# Designing a minibinder against a rhodanese domain

The target is a rhodanese domain-containing protein from Cyanophyceae.

Target sequence: MSLKPIDPAFSEITVEALRYYLQTQSAAGIQLLDVREPQEVEIAHLEGFENWPLSQFPQWSDTLSTRLDPHAETIVICHHGMRSAQMCQWLVQQGFTQVKNLVGGIDAYSLRVDPTIPRY

Starting binder sequence: PRLDVPMTREEARQLAREFYEHKRKKGDAHLFRNFGSREEALEYAFQFFYLFHNSYVADMRAAQ

Predicted complex (target, then binder):
């Protein structure tokens, strides 16, 4: 029995596609999650993303199903896309049906989409 | 956990065990309902904490 999916259980989204969602009404109803730590968010953040710090996961994991709609499209970001991939896998395990990981994270977004966002 | 120091495998397994025991005692078994056994749930929690923490540490060190 596999302890994690062999195939990707979630999709990937590029920074260019995310920009499109944010610039159009397509972003309405999308759950936008930033799993970076608060000190990272103080440096740089993407408008519209709610911060769910992974270091606080034990505290907020109990409320996931009451605060989020598991059937709504959910886009997860972190700094480079590694931490957010772990969260995406967890969300799929919890029954979320439309989970997407931002490839390259906020760093790629800063570099390729919006250079006014500080890199670190 | 210390956010400036990598987590060892032993530390991550202890954290996973503590997390699992805490949620089980509080009646939050729904967090683990999709696992086939206690051992599978513990392995998943281990991988989650180990990879998440050490990815953060590596990421912040590279930003220096």
């Amino acid at each position: 029995m596999s302890l994690k999916p062999i195939d990707p259980a979630f999709s990937e989204i590029t920074v260019e596609a995310l920009r499109y969602y944010l610039q159009t009404q397509s972003a309405a109803g999308i759950q936008l999650l930033d799993v970076r730590e608060p000190q990272e968010v103080e440096i740089a953040h993407l408008e519209g993303f709610e911060n769910w710090p992974l270091s606080q996961f034990p505290q907020w994991s109990d409320t996931l199903s009451t605060r989020l709609d598991p059937h709504a499209e959910t886009i997860v970001i972190c700094h480079h896309g590694m931490r957010s991939a772990q969260m995406c896998q967890w969300l799929v395990q919890q029954g979320f049906t439309q989970v997407k990981n931002l490839v390259g994270g906020i760093d790629a977004y800063s570099l390729r989409v919006d250079p006014t966002i500080p890199r670190y | 956990p210390r956010l400036d120091v990598p987590m060892t495998r032993e530390e991550a397994r202890q954290l996973a065990r503590e997390f699992y025991e805490h949620k089980r005692k509080k009646g939050d078994a729904h967090l683990f309902r999709n696992f086939g056994s206690r051992e599978e749930a513990l392995e998943y929690a281990f991988q989650f904490f180990y990879l998440f923490h050490n990815s953060y540490v590596a990421d912040m060190r590279a930003a220096q």

All the structures and outcomes here are a model's predictions, and none has been checked by experiment.

## Charge pairs and the face of helix 3

Design 1 makes the binder substitutions Lys23Tyr and Glu40Tyr, and predicted binding is reduced relative to the start, which is the running best. Lys23, in helix 1, forms a salt bridge with target Asp62 that a neutral tyrosine cannot keep. Binder Glu40, in helix 3, rests against target Met1, so either change could be responsible.

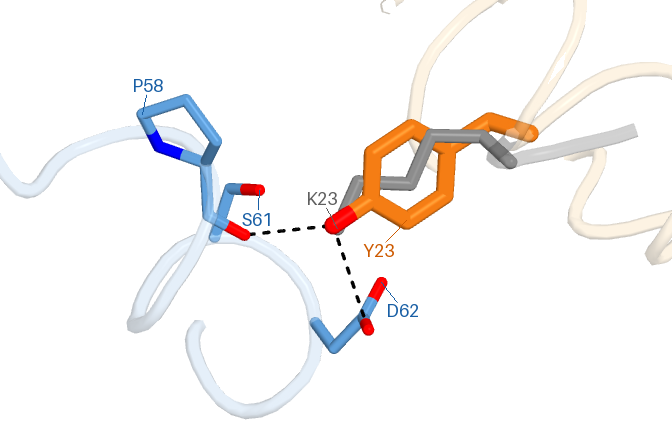
Lys23Tyr near target Pro58, Ser61 and Asp62, with the old side chain in gray, the new one in orange and target residues in blue. The close-ups each come from a single predicted structure, whose polar contacts are dashed; the text follows the consensus of the predictions, so the two can differ.

Design 2, Leu51Thr with Asp59Gln, is computed to be unfavorable. In helix 3, Leu51 touches target Gln86, while Asp59 hydrogen-bonds to target His79 and His80 and forms a salt bridge with target Arg83. Threonine offers less nonpolar surface, and glutamine has no charge to pair with arginine.

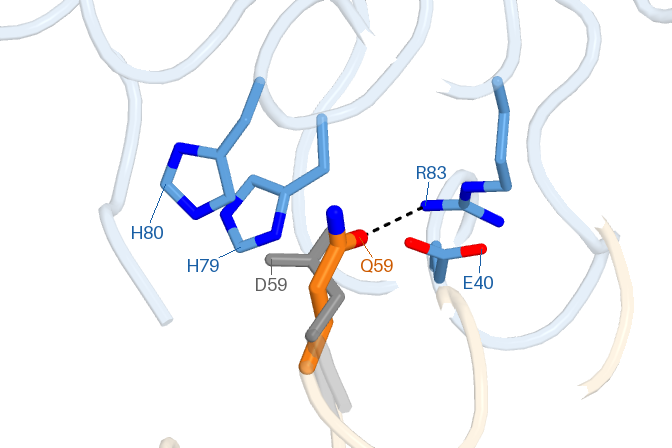
Asp59Gln among target Glu40, His79, His80 and Arg83.

Design 3 combines Phe48Tyr and Phe52Leu and is predicted to diminish binding greatly. Phe48 lies against target Phe57, Gln86 and Met87, and Phe52 against target Leu54, Ser55 and Arg83. Burying a hydroxyl at position 48 may be costly, but the model cannot place this variant reliably, so its new contacts are unknown.

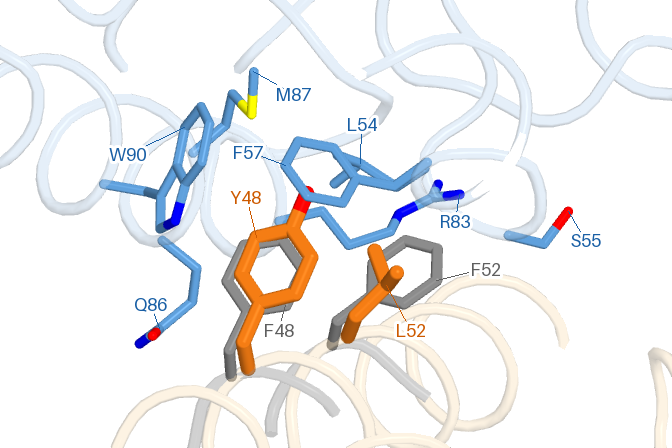
Phe48Tyr and Phe52Leu with target Leu54, Phe57, Arg83, Gln86 and Met87.

With Leu3Thr and Asp59His, design 4 is far less likely to bind, by the model. Binder Leu3, in a loop, only grazes target Gln39. Suspicion therefore falls on position 59, where a bulkier, mostly neutral ring replaces the carboxylate paired with target Arg83.

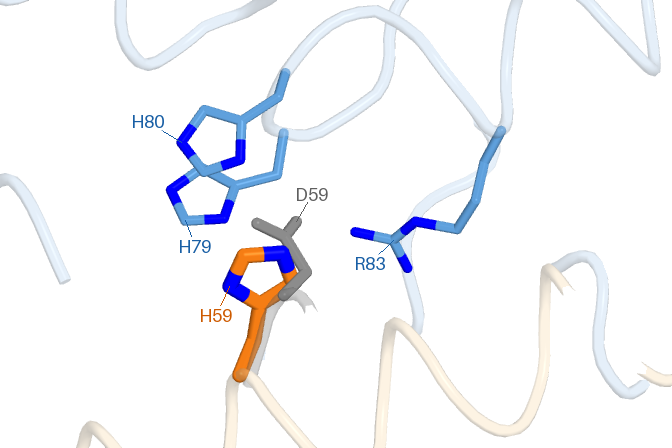
Asp59His beside target His79, His80 and Arg83.

Design 5 carries Leu31Ser and Asp59Tyr, and predicted binding is sharply reduced. Leu31, in helix 2, hydrogen-bonds to target Gln94 through its backbone, as serine could also do. Tyrosine removes the charge at position 59 and may crowd the target's histidines, though its effect is not isolated.

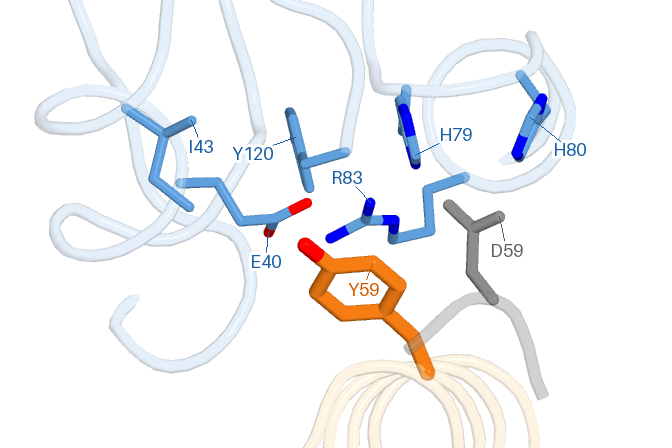
Asp59Tyr with target His79, His80, Arg83 and Tyr120.

Tyr44Asn and Phe52Tyr, in design 6, are computed to be strongly unfavorable. Tyr44 lies against target Gln89 and Trp90 and hydrogen-bonds to the Trp90 backbone, contacts that asparagine is probably too short to reproduce. The hydroxyl added at position 52 may also contribute.

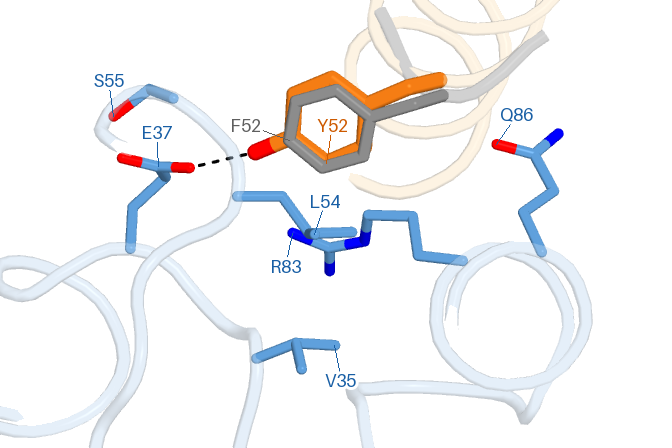
Phe52Tyr near target Glu37, Leu54, Ser55 and Arg83.

Design 7 makes Asp59Asn alone and is predicted to diminish binding. Asparagine has nearly the same shape as aspartate and still forms hydrogen bonds, but it is neutral. This suggests that the attraction to target Arg83 outweighs any repulsion from nearby target Glu40.

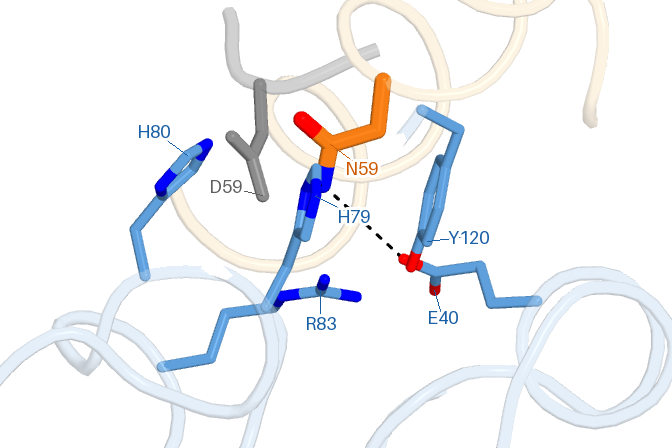
Asp59Asn among target Glu40, His79, His80 and Arg83.

Design 8, Lys23His with Met60Asn, is less likely to bind, by the model. Histidine is a poor replacement for lysine in the salt bridge to target Asp62, and asparagine is shorter than the methionine that touches target Glu40. Either loss could account for the result.

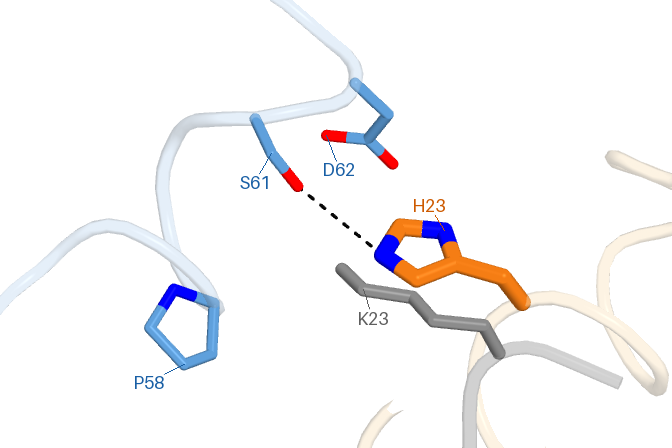
Lys23His beside target Pro58, Ser61 and Asp62.

## Around target Asp62, Phe57 and Trp90

In design 9, Leu31Gln leaves predicted binding essentially unchanged and is not kept. Glutamine retains the backbone hydrogen bond to target Gln94 and adds packing against that residue and target Trp90. Binder Lys26 now touches target Asp62, but binder Tyr44 loses its hydrogen bond to the Trp90 backbone. The gains and the loss may cancel.

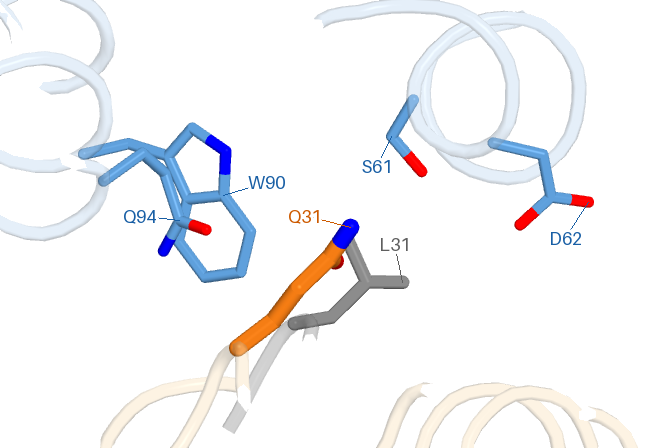
Leu31Gln with target Ser61, Asp62, Trp90 and Gln94.

Design 10 pairs Glu40Asp with Phe48His and is computed to be very unfavorable. The first substitution keeps the charge but shortens the side chain touching target Met1. The second seems more disruptive, since it puts a smaller, polar ring where phenylalanine meets the target's nonpolar Phe57 and Met87.

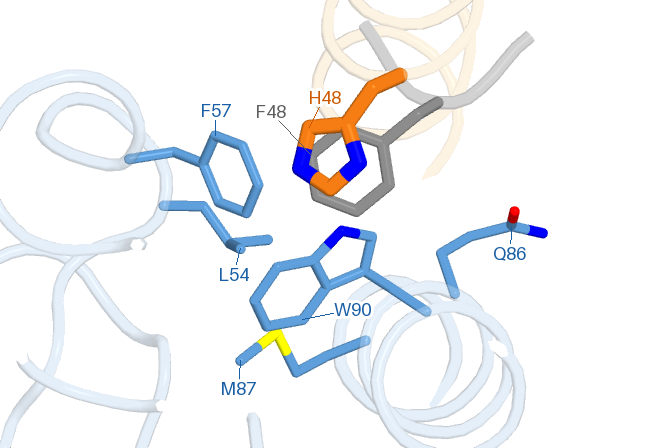
Phe48His near target Leu54, Phe57, Gln86 and Met87.

Asp28Lys, in design 11, is predicted to boost binding greatly, and this design becomes the running best. Asp28, in helix 2, holds a negative charge close to target Asp62. Lysine makes only slight contact with that aspartate, while binder Leu31 now settles against it. The benefit probably comes from removing repulsion and complementing the local charge, since no new salt bridge appears.

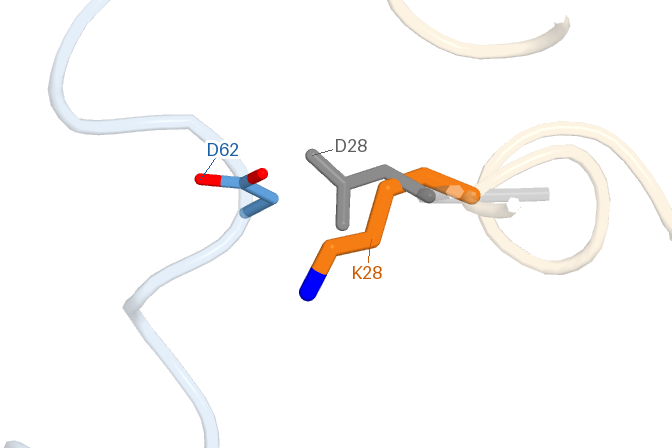
Asp28Lys beside target Asp62.

Design 12 adds Phe19Met and Ala45Leu, and predicted binding is improved, so both join the running best. In helix 1, Phe19 contacts target Phe57, Pro58, Ser61 and Trp90, and methionine keeps only the first two. Ala45 has no steady target contact, and leucine merely brushes target Phe57 and Trp90. Binder Leu51 gains target Met82, while binder Phe49 and Met60 lose target Phe57 and Glu40, respectively. These contacts do not readily explain the improvement.

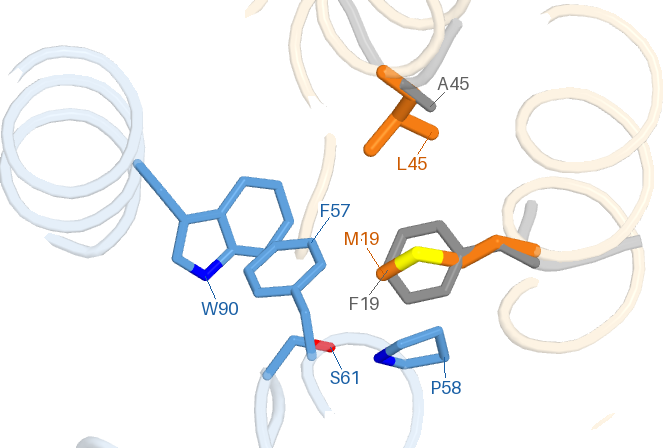
Phe19Met and Ala45Leu with target Phe57, Pro58, Ser61 and Trp90.

Design 13, Tyr44Phe, is computed to be about neutral and is not carried forward. The ring still lies against target Gln89 and Trp90, but the hydrogen bonds to the target backbone at Gln86 and Trp90 disappear, and binder Leu51 loses target Met82 and Gln86. The ring thus appears to matter more than its hydroxyl.

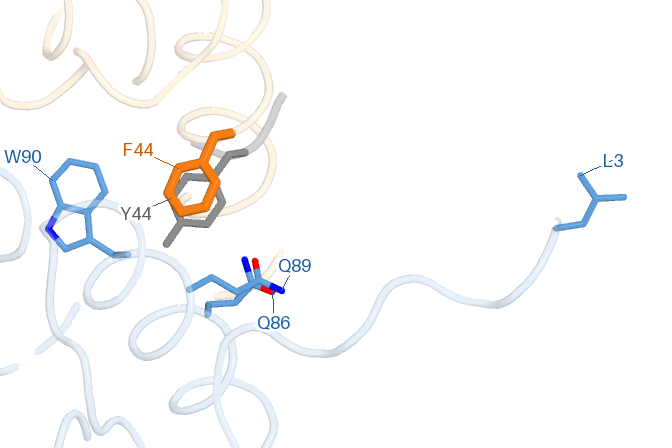
Tyr44Phe near target Gln86, Gln89 and Trp90.

## Helix 3 and the loop before it

Design 14 introduces Phe52Lys and is much less likely to bind, by the model. In the running best, Phe52 touches target Glu37, Leu54, Ser55 and Arg83, whereas lysine keeps only Leu54 and Arg83. A positive charge pressed against the arginine is a plausible cause.

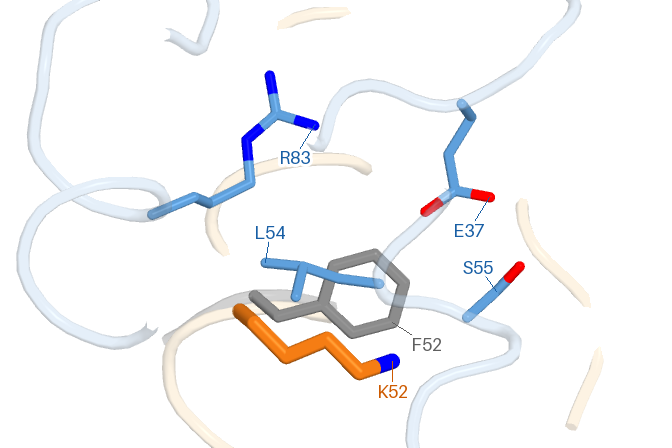
Phe52Lys among target Glu37, Leu54, Ser55 and Arg83.

Phe35Trp and Phe48His, in design 15, are predicted to diminish binding severely. The loop residue Phe35 rests against target Trp90 and Gln93, where tryptophan may be too large. Histidine again replaces Phe48, here in contact with target Leu54, Phe57 and Gln86. The parallel with design 10 implicates position 48 without isolating it.

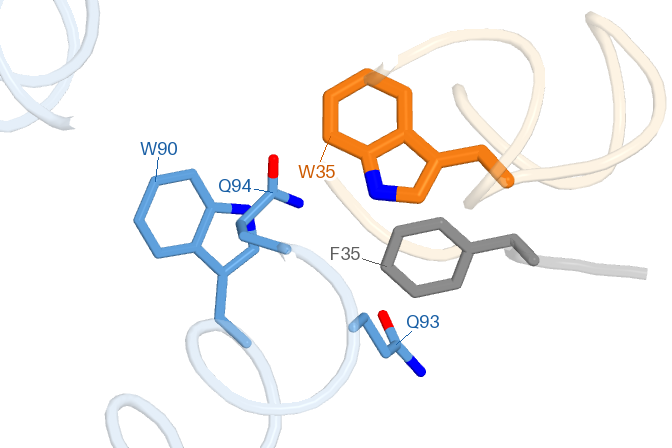
Phe35Trp beside target Trp90, Gln93 and Gln94.

Design 16, Phe35Leu with Phe52Thr, is computed to be favorable and becomes the running best. Leu35 keeps target Gln93 but gives up Trp90. Thr52 keeps target Leu54 and exchanges Glu37, Ser55 and Arg83 for Gln86. Binder Phe49, Tyr56 and Met60 gain contacts with target Phe57, Arg83 and Glu40, respectively, while binder Tyr44 loses its bond to the target Gln86 backbone and binder Leu51 leaves target Met82. Smaller side chains may let helix 3 seat better, but neither substitution can be credited alone.

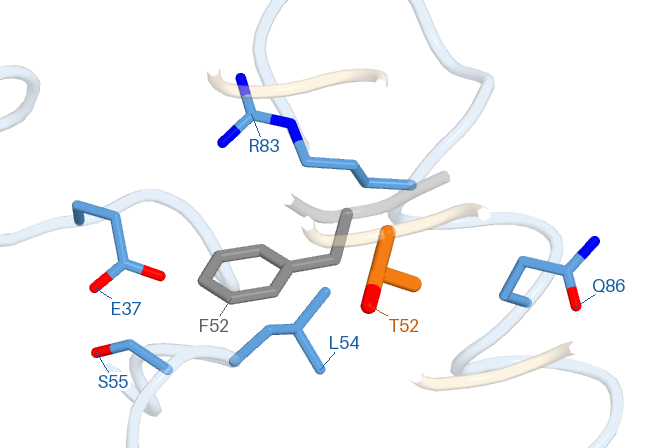
Phe52Thr with target Glu37, Leu54, Ser55, Arg83 and Gln86.

In design 17, Phe48Ser greatly reduces predicted binding. The model finds no dependable arrangement for this complex, but small, polar serine presumably cannot cover target Leu54, Phe57 and Gln86 as the ring does. Because the substitution stands alone, the loss can be assigned to position 48.

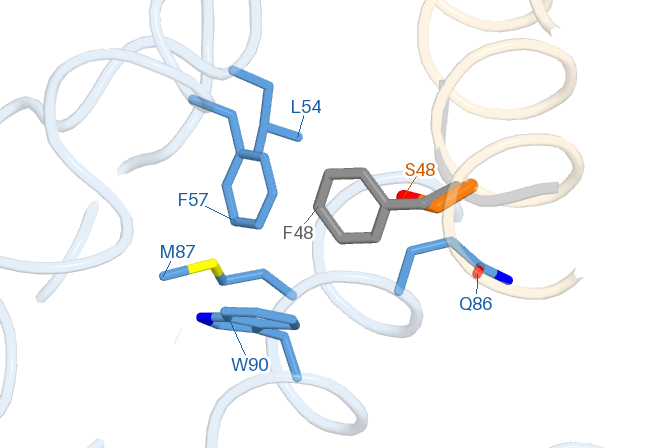
Phe48Ser, overlaid on the earlier design's pose, near target Leu54, Phe57 and Gln86.

Design 18 combines Lys23Asn and Asp59His and is far less likely to bind, by the model. Asn23 only skims target Asp62, losing lysine's salt bridge and its hydrogen bond to the target Pro58 backbone. His59 makes faint contact with target His79, His80 and Arg83, without aspartate's hydrogen bond or salt bridge. Binder Leu31 also loses target Trp90. Breaking both charge pairs probably accounts for much of the decline.

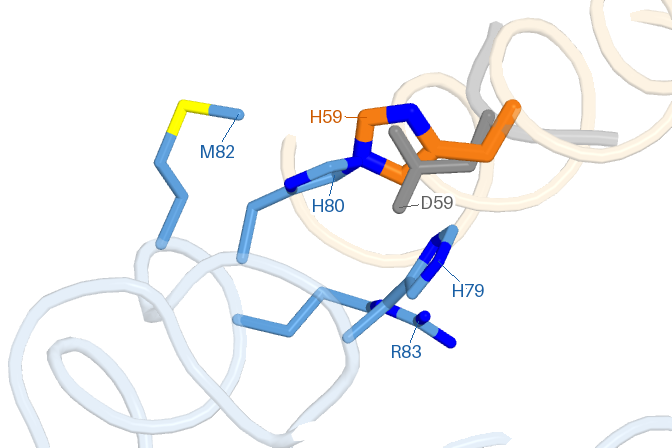
Asp59His among target His79, His80, Met82 and Arg83.

## The whole interface

Design 16 is the best overall, with predicted binding greatly improved over the start. It carries Phe19Met, Asp28Lys, Phe35Leu, Ala45Leu and Phe52Thr.

Final binder sequence: PRLDVPMTREEARQLAREMYEHKRKKGKAHLFRNLGSREEALEYLFQFFYLTHNSYVADMRAAQ

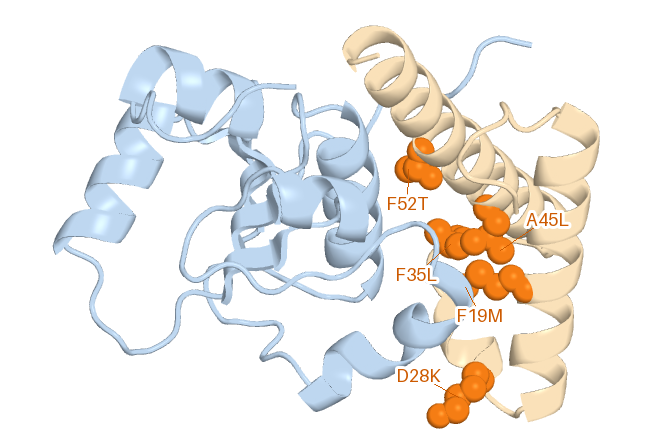
The final complex, with the target in pale blue, the binder in pale orange and the side chains that differ from the start as orange spheres.

The predictions favor a binder whose helix 3 presents an aromatic center: phenylalanine at position 48 against target Leu54, Phe57 and Gln86, and tyrosine or phenylalanine at 44 against target Gln89 and Trp90. On either side they favor complementary charges, with binder Asp59 meeting target His79 and Arg83, and binder Lys23 and Lys28 near target Asp62. Not every ring is needed, since binder Met19 with Leu45, and Leu35 with Thr52, are favored as pairs.

By the model, the clearest things to avoid are a negative charge at binder position 28, a small polar residue at 48, a positive charge at 52 and loss of the carboxylate at 59. Polar rings at 48, bulky rings at 59 and replacements for Lys23 also look unfavorable, although they appear only alongside other substitutions.